# Side-chain swaps in a nanobody against a Ralstonia ferredoxin

The target was the ferredoxin component of the naphthalene 1,2-dioxygenase/salicylate 5-hydroxylase systems from Ralstonia sp.

Target sequence: MTQNWIDAACLDDIPEGDVVGVKVNGKEIALYEVEGEIYATDNLCTHGAARMSDGFLEGREIECPLHQGRFDVCTGKALCTPLTKDIKTYPVKIENMRVMLKME

Starting nanobody, numbered sequentially along the chain: DVQLVESGGGLVQPGGSLRLSCAASGFTFSLYAMGWFRQAPGKEREFIGAIEPGDGDTWYAYSEKGRFTISRDNSKNTLYLQMNSLRPEDTAVYYCAAKPMSLDKKPGRTYWGQGTLVTVSS

Backbone model:
Amino acid sequence: MTQNWIDAACLDDIPEGDVVGVKVNGKEIALYEVEGEIYATDNLCTHGAARMSDGFLEGREIECPLHQGRFDVCTGKALCTPLTKDIKTYPVKIENMRVMLKME
Amino acid sequence: DVQLVESGGGLVQPGGSLRLSCAASGFTFSLYAMGWFRQAPGKEREFIGAIEPGDGDTWYAYSEKGRFTISRDNSKNTLYLQMNSLRPEDTAVYYCAAKPMSLDKKPGRTYWGQGTLVTVSS
Repeated sequence: MTQNWIDAACLDDIPEGDVVGVKVNGKEIALYEVEGEIYATDNLCTHGAARMSDGFLEGREIECPLHQGRFDVCTGKALCTPLTKDIKTYPVKIENMRVMLKME
Repeated sequence: DVQLVESGGGLVQPGGSLRLSCAASGFTFSLYAMGWFRQAPGKEREFIGAIEPGDGDTWYAYSEKGRFTISRDNSKNTLYLQMNSLRPEDTAVYYCAAKPMSLDKKPGRTYWGQGTLVTVSS
């Protein structure tokens, strides 16, 4: 499957130091602002019951609600128990104040 | 204007207890998830736990093992952190945070209080 750059959000809609959820082609994606850069992951936690966008972002680490883990948003690495799976990340670029994601 | 004001910090002996409060204004308190964080000297800020909007469930950092209890009183717009069996390593600035639920409405930002210092020392 060819991956394409898809328009996900206006850059101005992403608060500094925070996370928001968006839907892109029917998929829920979390967008994070960390020190001037935008990162993206699946919005549903790896256990599927909670959303990253409902969690608390501190620096580059997101606490997913309902005991479902802590993740590095830049790499997708789970930072809690070894039983927690990493979360999928997506390449991001900014064009004309639009946040573009690379997705299949 | 959203405001979050923590109080109840201070000096406490090891093994002691403290209850922190976070007074909230400028938003509909019961519609926000509320959380507690702390930052020890020279360390990154860390998550303690949070409570869902309304009379929802609490959740705690994976490493937290039952010494701390989060509650909310929606009639007083106040979030609480009950801390028991305090240890010197609990010394930190404690912050409350407020976050609206996303995806059912326009994205909301996280709001932070100024912090209250807890010192656990003999």

All structures and outcomes here were computed predictions, and none was measured in a laboratory.

## Round 1

Predicted affinity following M101H turned out higher. The starting nanobody had no reliable docked position, whereas this variant settled with its CDR3 histidine grazing target D54. A polar ring may suit an acidic neighbor, though so faint a contact hardly explained the gain. This became the working design.

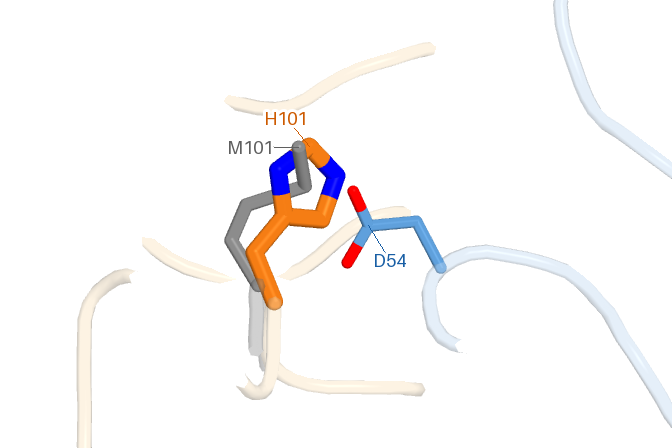
M101H near target D54, with the old side chain gray, the new one orange and the target blue. These views use one predicted model apiece and draw its polar contacts as dashes; some don't hold up in repeat predictions, and the text doesn't count them.

## Round 2

With K105L, the binder was predicted to perform like the working design. The CDR3 lysine had no stable partner, while leucine lay against target G21, V22, K23 and E28. Binder A33 also engaged target F56, but binder W59 lost target L66, possibly cancelling the benefit. The swap was not kept.

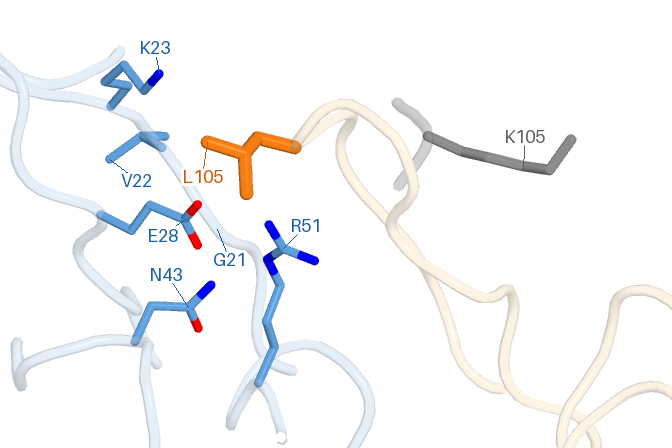
K105L with target G21, V22, K23 and E28, the old binder overlaid on the new pose.

## Round 3

E52G with H101M was binding-neutral in the prediction. Glycine gave up the CDR2 glutamate's faint contact with target P65 and L66, while methionine leaned more fully on target D54. Binder Y62 and S102 gained hydrogen bonds to the target backbone, but with no net advantage the pair was dropped.

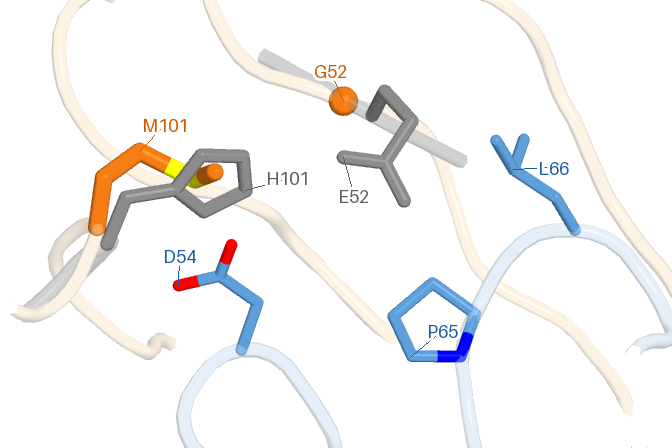
H101M and E52G with target D54, P65 and L66.

## Round 4

The modelled effect of D57G with H101M on affinity was probably detrimental. Binder D57 in CDR2 had no lasting contact to lose, yet the variant could not be placed reliably. It differed from the start only by D57G, so it may simply have shared that design's weakness. Neither swap was kept.

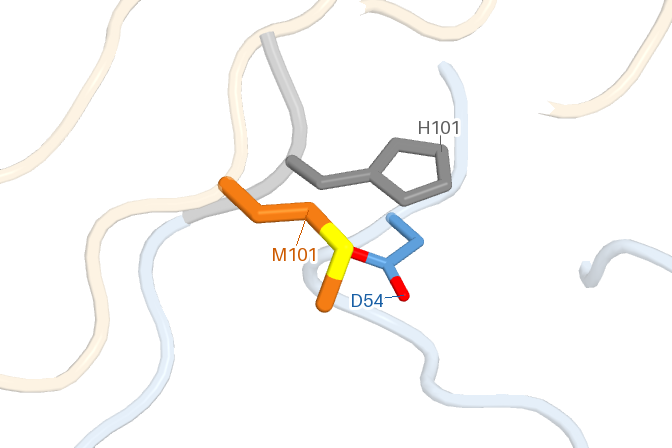
H101M beside target D54.

## Round 5

H101N, compared with the working design, produced equivalent predicted binding. Asparagine skimmed target D54 much as histidine had. Binder Y60 gained a backbone hydrogen bond to target Q68, but binder K99 lost its bond to target V19, and binder E44 approached the similarly charged target E61. Histidine stayed.

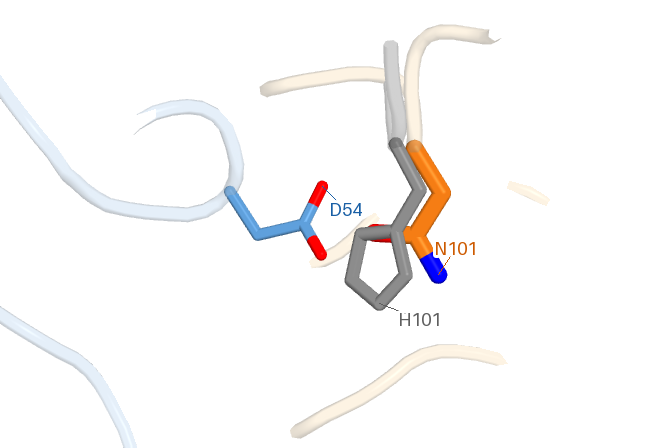
H101N beside target D54.

## Round 6

A98L, when placed in the working design, shifted predicted binding very unfavorably and was discarded. The CDR3 alanine had made no consistent target contact, and leucine left no credible complex. Contacts did not explain this, although the larger side chain might have disturbed the base of the loop.

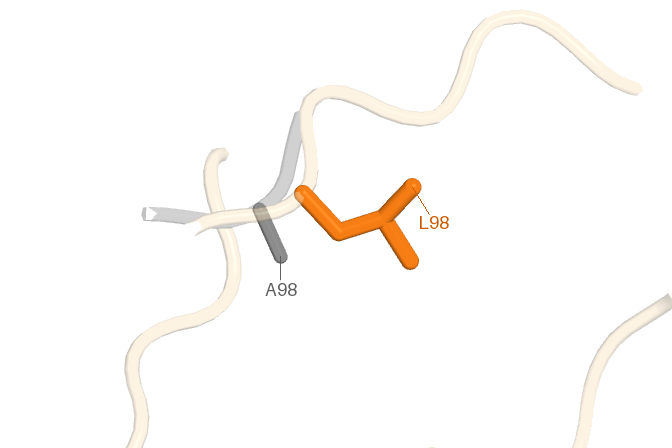
A98L, with no target residue near enough to draw.

## Round 7

Computed affinity following A33I and H101M turned out higher. In CDR1, alanine had only brushed target F56, while isoleucine rested against both F56 and D54. Binder M101 also met target D54, and binder K99 traded its hydrogen bond to the backbone of target V19 for bonds to S53 and G55.

Both swaps entered the working design. It now differed from the start only by A33I, which therefore accounted for the gain over that design, plausibly because its branched hydrocarbon filled space beside the target's aromatic ring.

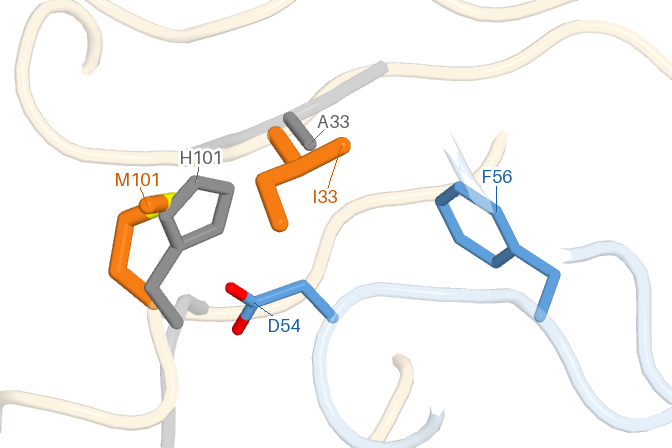
A33I and H101M with target D54 and F56.

## Round 8

With I33Y and T110N, the binder was predicted to underperform the working design by a wide margin. Binder I33 and T110 had both touched target F56, and T110 had hydrogen-bonded to target D18 through its backbone and side chain. No dependable pose remained, and both swaps were rejected. Tyrosine's bulk or asparagine's different geometry could have been responsible.

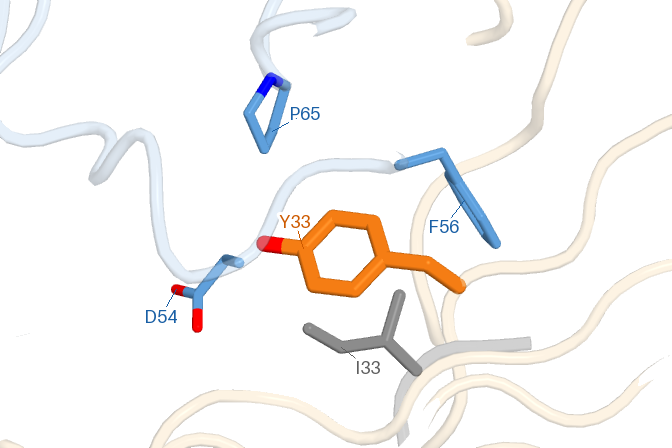
I33Y with target D54, F56 and P65.

## Round 9

D57G, K105L and K106N together were computed to be binding-neutral. None of these positions held the target steadily before or after. Binder D104 gained a salt bridge to target K23 but also neared the acidic target E28, and binder M101 slipped off target D54. The working design stood.

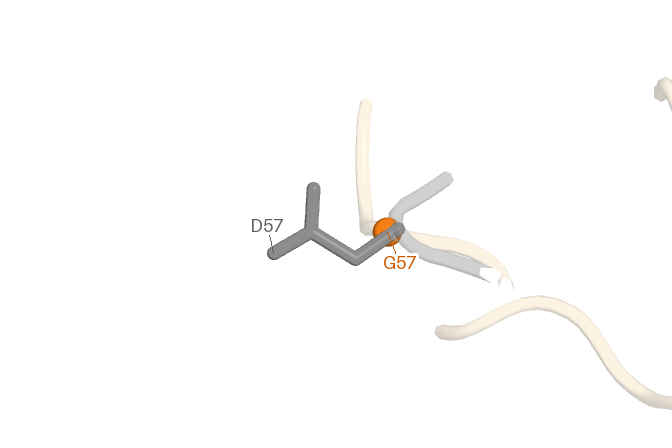
D57G, with no target residue within drawing range.

## Round 10

The expected effect of W59M on affinity was strongly detrimental. The CDR2 tryptophan had covered target P65 and L66, and with methionine the binder found no convincing position. A thin, flexible chain apparently could not replace the broad ring on this nonpolar patch. Tryptophan was retained.

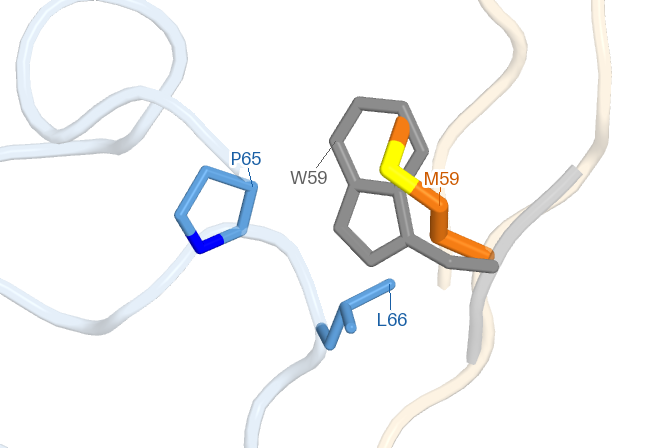
W59M with target P65 and L66, the old binder overlaid on the new pose.

## Round 11

E52L, D57G and K105L, compared with the working design, produced tighter predicted binding. Binder L52 settled against target L66, which glutamate had only grazed, and G57 now lightly touched it too. Binder L105 reached target G21, V22, K23 and E28, where lysine had found no hold.

All three were carried forward. Replacing a charge with leucine beside a nonpolar patch was a plausible contributor, since the other two swaps had brought no gain in round 9. However, that round also included K106N, so E52L was never isolated.

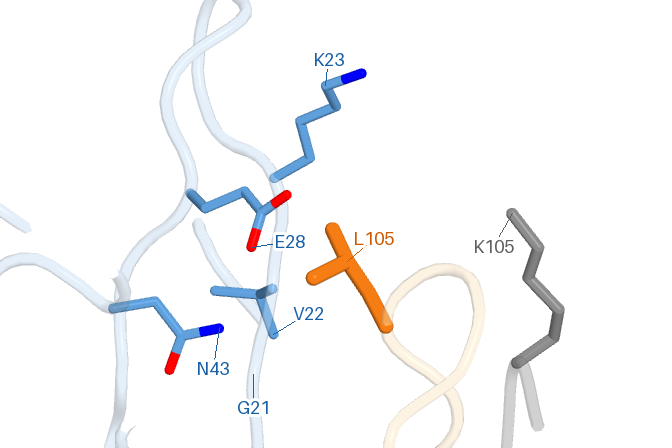
K105L with target G21, V22, K23, E28 and N43, the old binder overlaid on the new pose.

## Round 12

I33W and L105A, placed in the working design, shifted modelled binding sharply for the worse and were dropped. No trustworthy complex emerged. Tryptophan may have crowded target D54 and F56, while alanine lacked leucine's reach toward the target strand at G21 to K23. Their effects could not be separated.

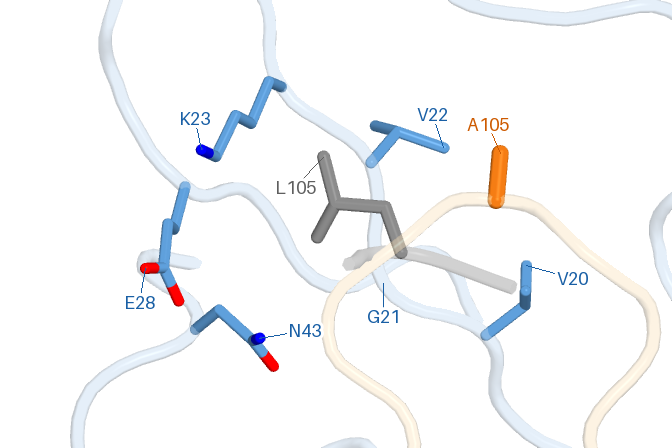
L105A with target V20, G21, V22, K23 and E28.

## Round 13

Predicted affinity following G35L, W59F and K99N turned out far lower. Binder G35 had lain just within reach of target F56, and binder W59 had spanned target P65 to H67. Binder K99 had formed a salt bridge to target D18, which neutral asparagine could not reproduce. Any of these changes might have caused the loss of a reliable pose, and none was kept.

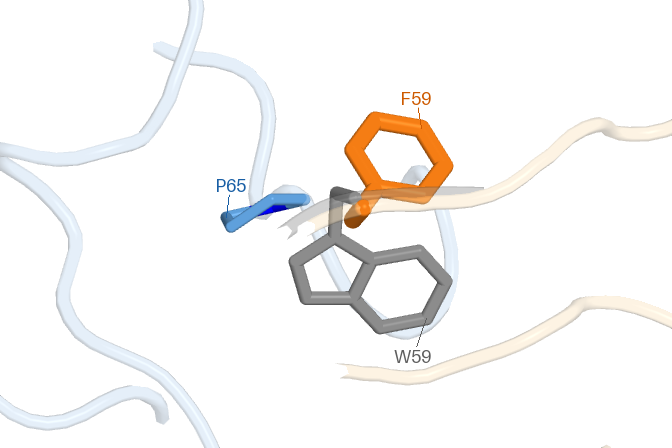
W59F with target P65, the old binder overlaid on the new pose.

## Round 14

With T58Y and L105Q, the binder was expected to perform like the working design. Threonine had skimmed target L66 and H67, and tyrosine skimmed only L66. Glutamine lost leucine's contacts entirely, while binder Y62 gained target Q68, T81 and P82. The leucine's contacts thus appeared replaceable, though neither swap was adopted.

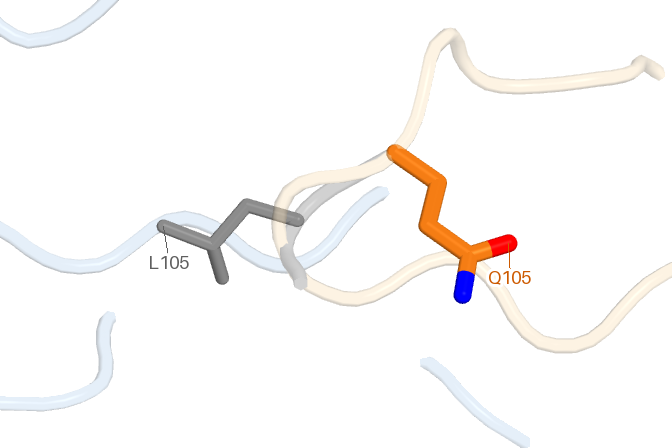
L105Q, with the old binder overlaid on the new pose and no target residue close enough to show.

## Round 15

P107L was neutral for predicted binding. The CDR3 proline had only brushed target D13 and V20, and leucine found no steady partner. Binder F47 moved from target E63 to F56 amid other small rearrangements. Position 107 seemed peripheral, and proline stayed.

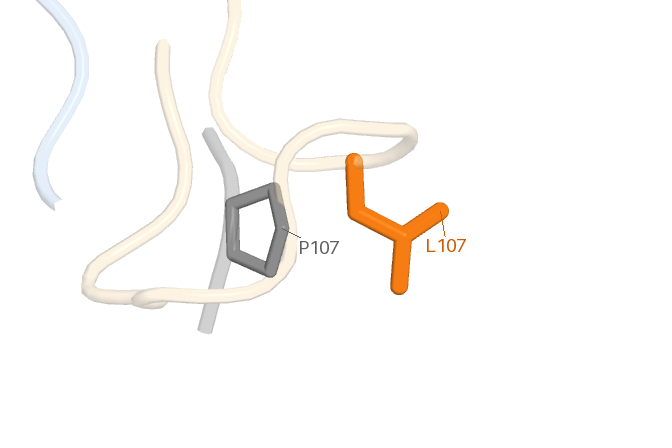
P107L, with the old binder overlaid on the new pose and no target residue in drawing range.

## Round 16

The computed effect of I33S, G57Q and W59F on affinity was slightly detrimental. Serine still met target F56 and hydrogen-bonded to the backbone of target D54, while glutamine leaned on target L66. Phenylalanine kept target P65 and added E63 but gave up L66 and H67. Binder K99 also lost its bonds to the target backbone. The losses apparently just outweighed the gains, and the set was dropped.

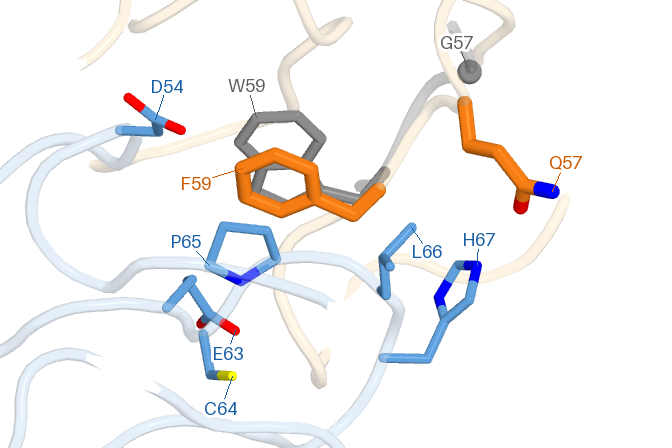
W59F and G57Q with target E63, P65, L66 and H67.

## Round 17

G57L and W59V, compared with the working design, produced looser predicted binding. Leucine, like glycine, only grazed target L66. Valine kept target P65 and L66 and exchanged H67 for Q68, but presumably covered less surface than tryptophan. Binder A50 also lost target F56. The working design was unchanged.

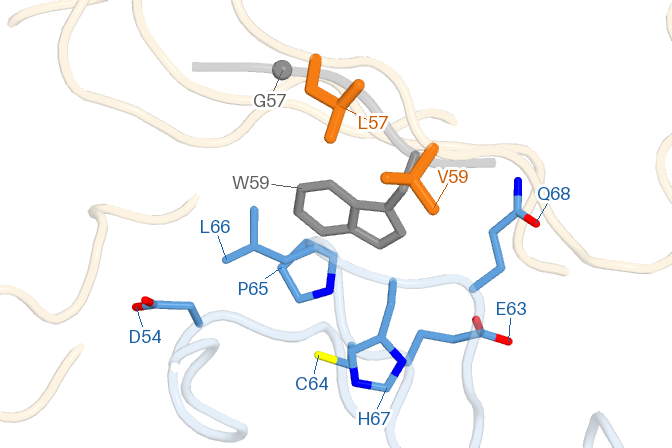
W59V and G57L with target P65, L66, H67 and Q68.

## The final design and what the predictions favored

The best design came from round 11 and differed from the start by A33I, E52L, D57G and K105L. It was predicted to bind far better than the start, with moderate confidence in its interface.

Final sequence: DVQLVESGGGLVQPGGSLRLSCAASGFTFSLYIMGWFRQAPGKEREFIGAILPGDGGTWYAYSEKGRFTISRDNSKNTLYLQMNSLRPEDTAVYYCAAKPMSLDLKPGRTYWGQGTLVTVSS

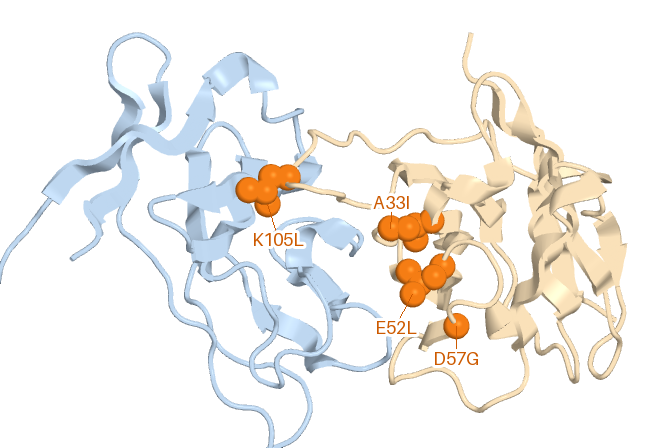
The whole final complex, with the target pale blue, the binder pale orange and side chains that differ from the start as orange spheres.

The predictions favored nonpolar cover on two target patches. Target F56 was surrounded by binder I33, F37, A50, A97, K99 and T110, with a medium-sized hydrophobic side chain preferred at position 33. The target loop from P65 to H67 was best served by tryptophan at binder position 59, alongside leucine at 52.

Polar contacts framed these patches. Binder K99 and T110 held target D18, binder S102 hydrogen-bonded to target R51, S53 and D54, and framework R45 formed a salt bridge with target E58. This suggested keeping positive charges at binder positions 45 and 99 and small hydroxyl side chains at 102 and 110. Binder L105 extended the interface but brought no predicted gain alone.

The predictions argued against leucine at binder position 98 and against replacing W59, since every variant lacking that tryptophan fared worse. Large aromatics at 33, bulk at 35 and asparagine at 99 or 110 also looked best avoided, though each was tried only alongside other swaps.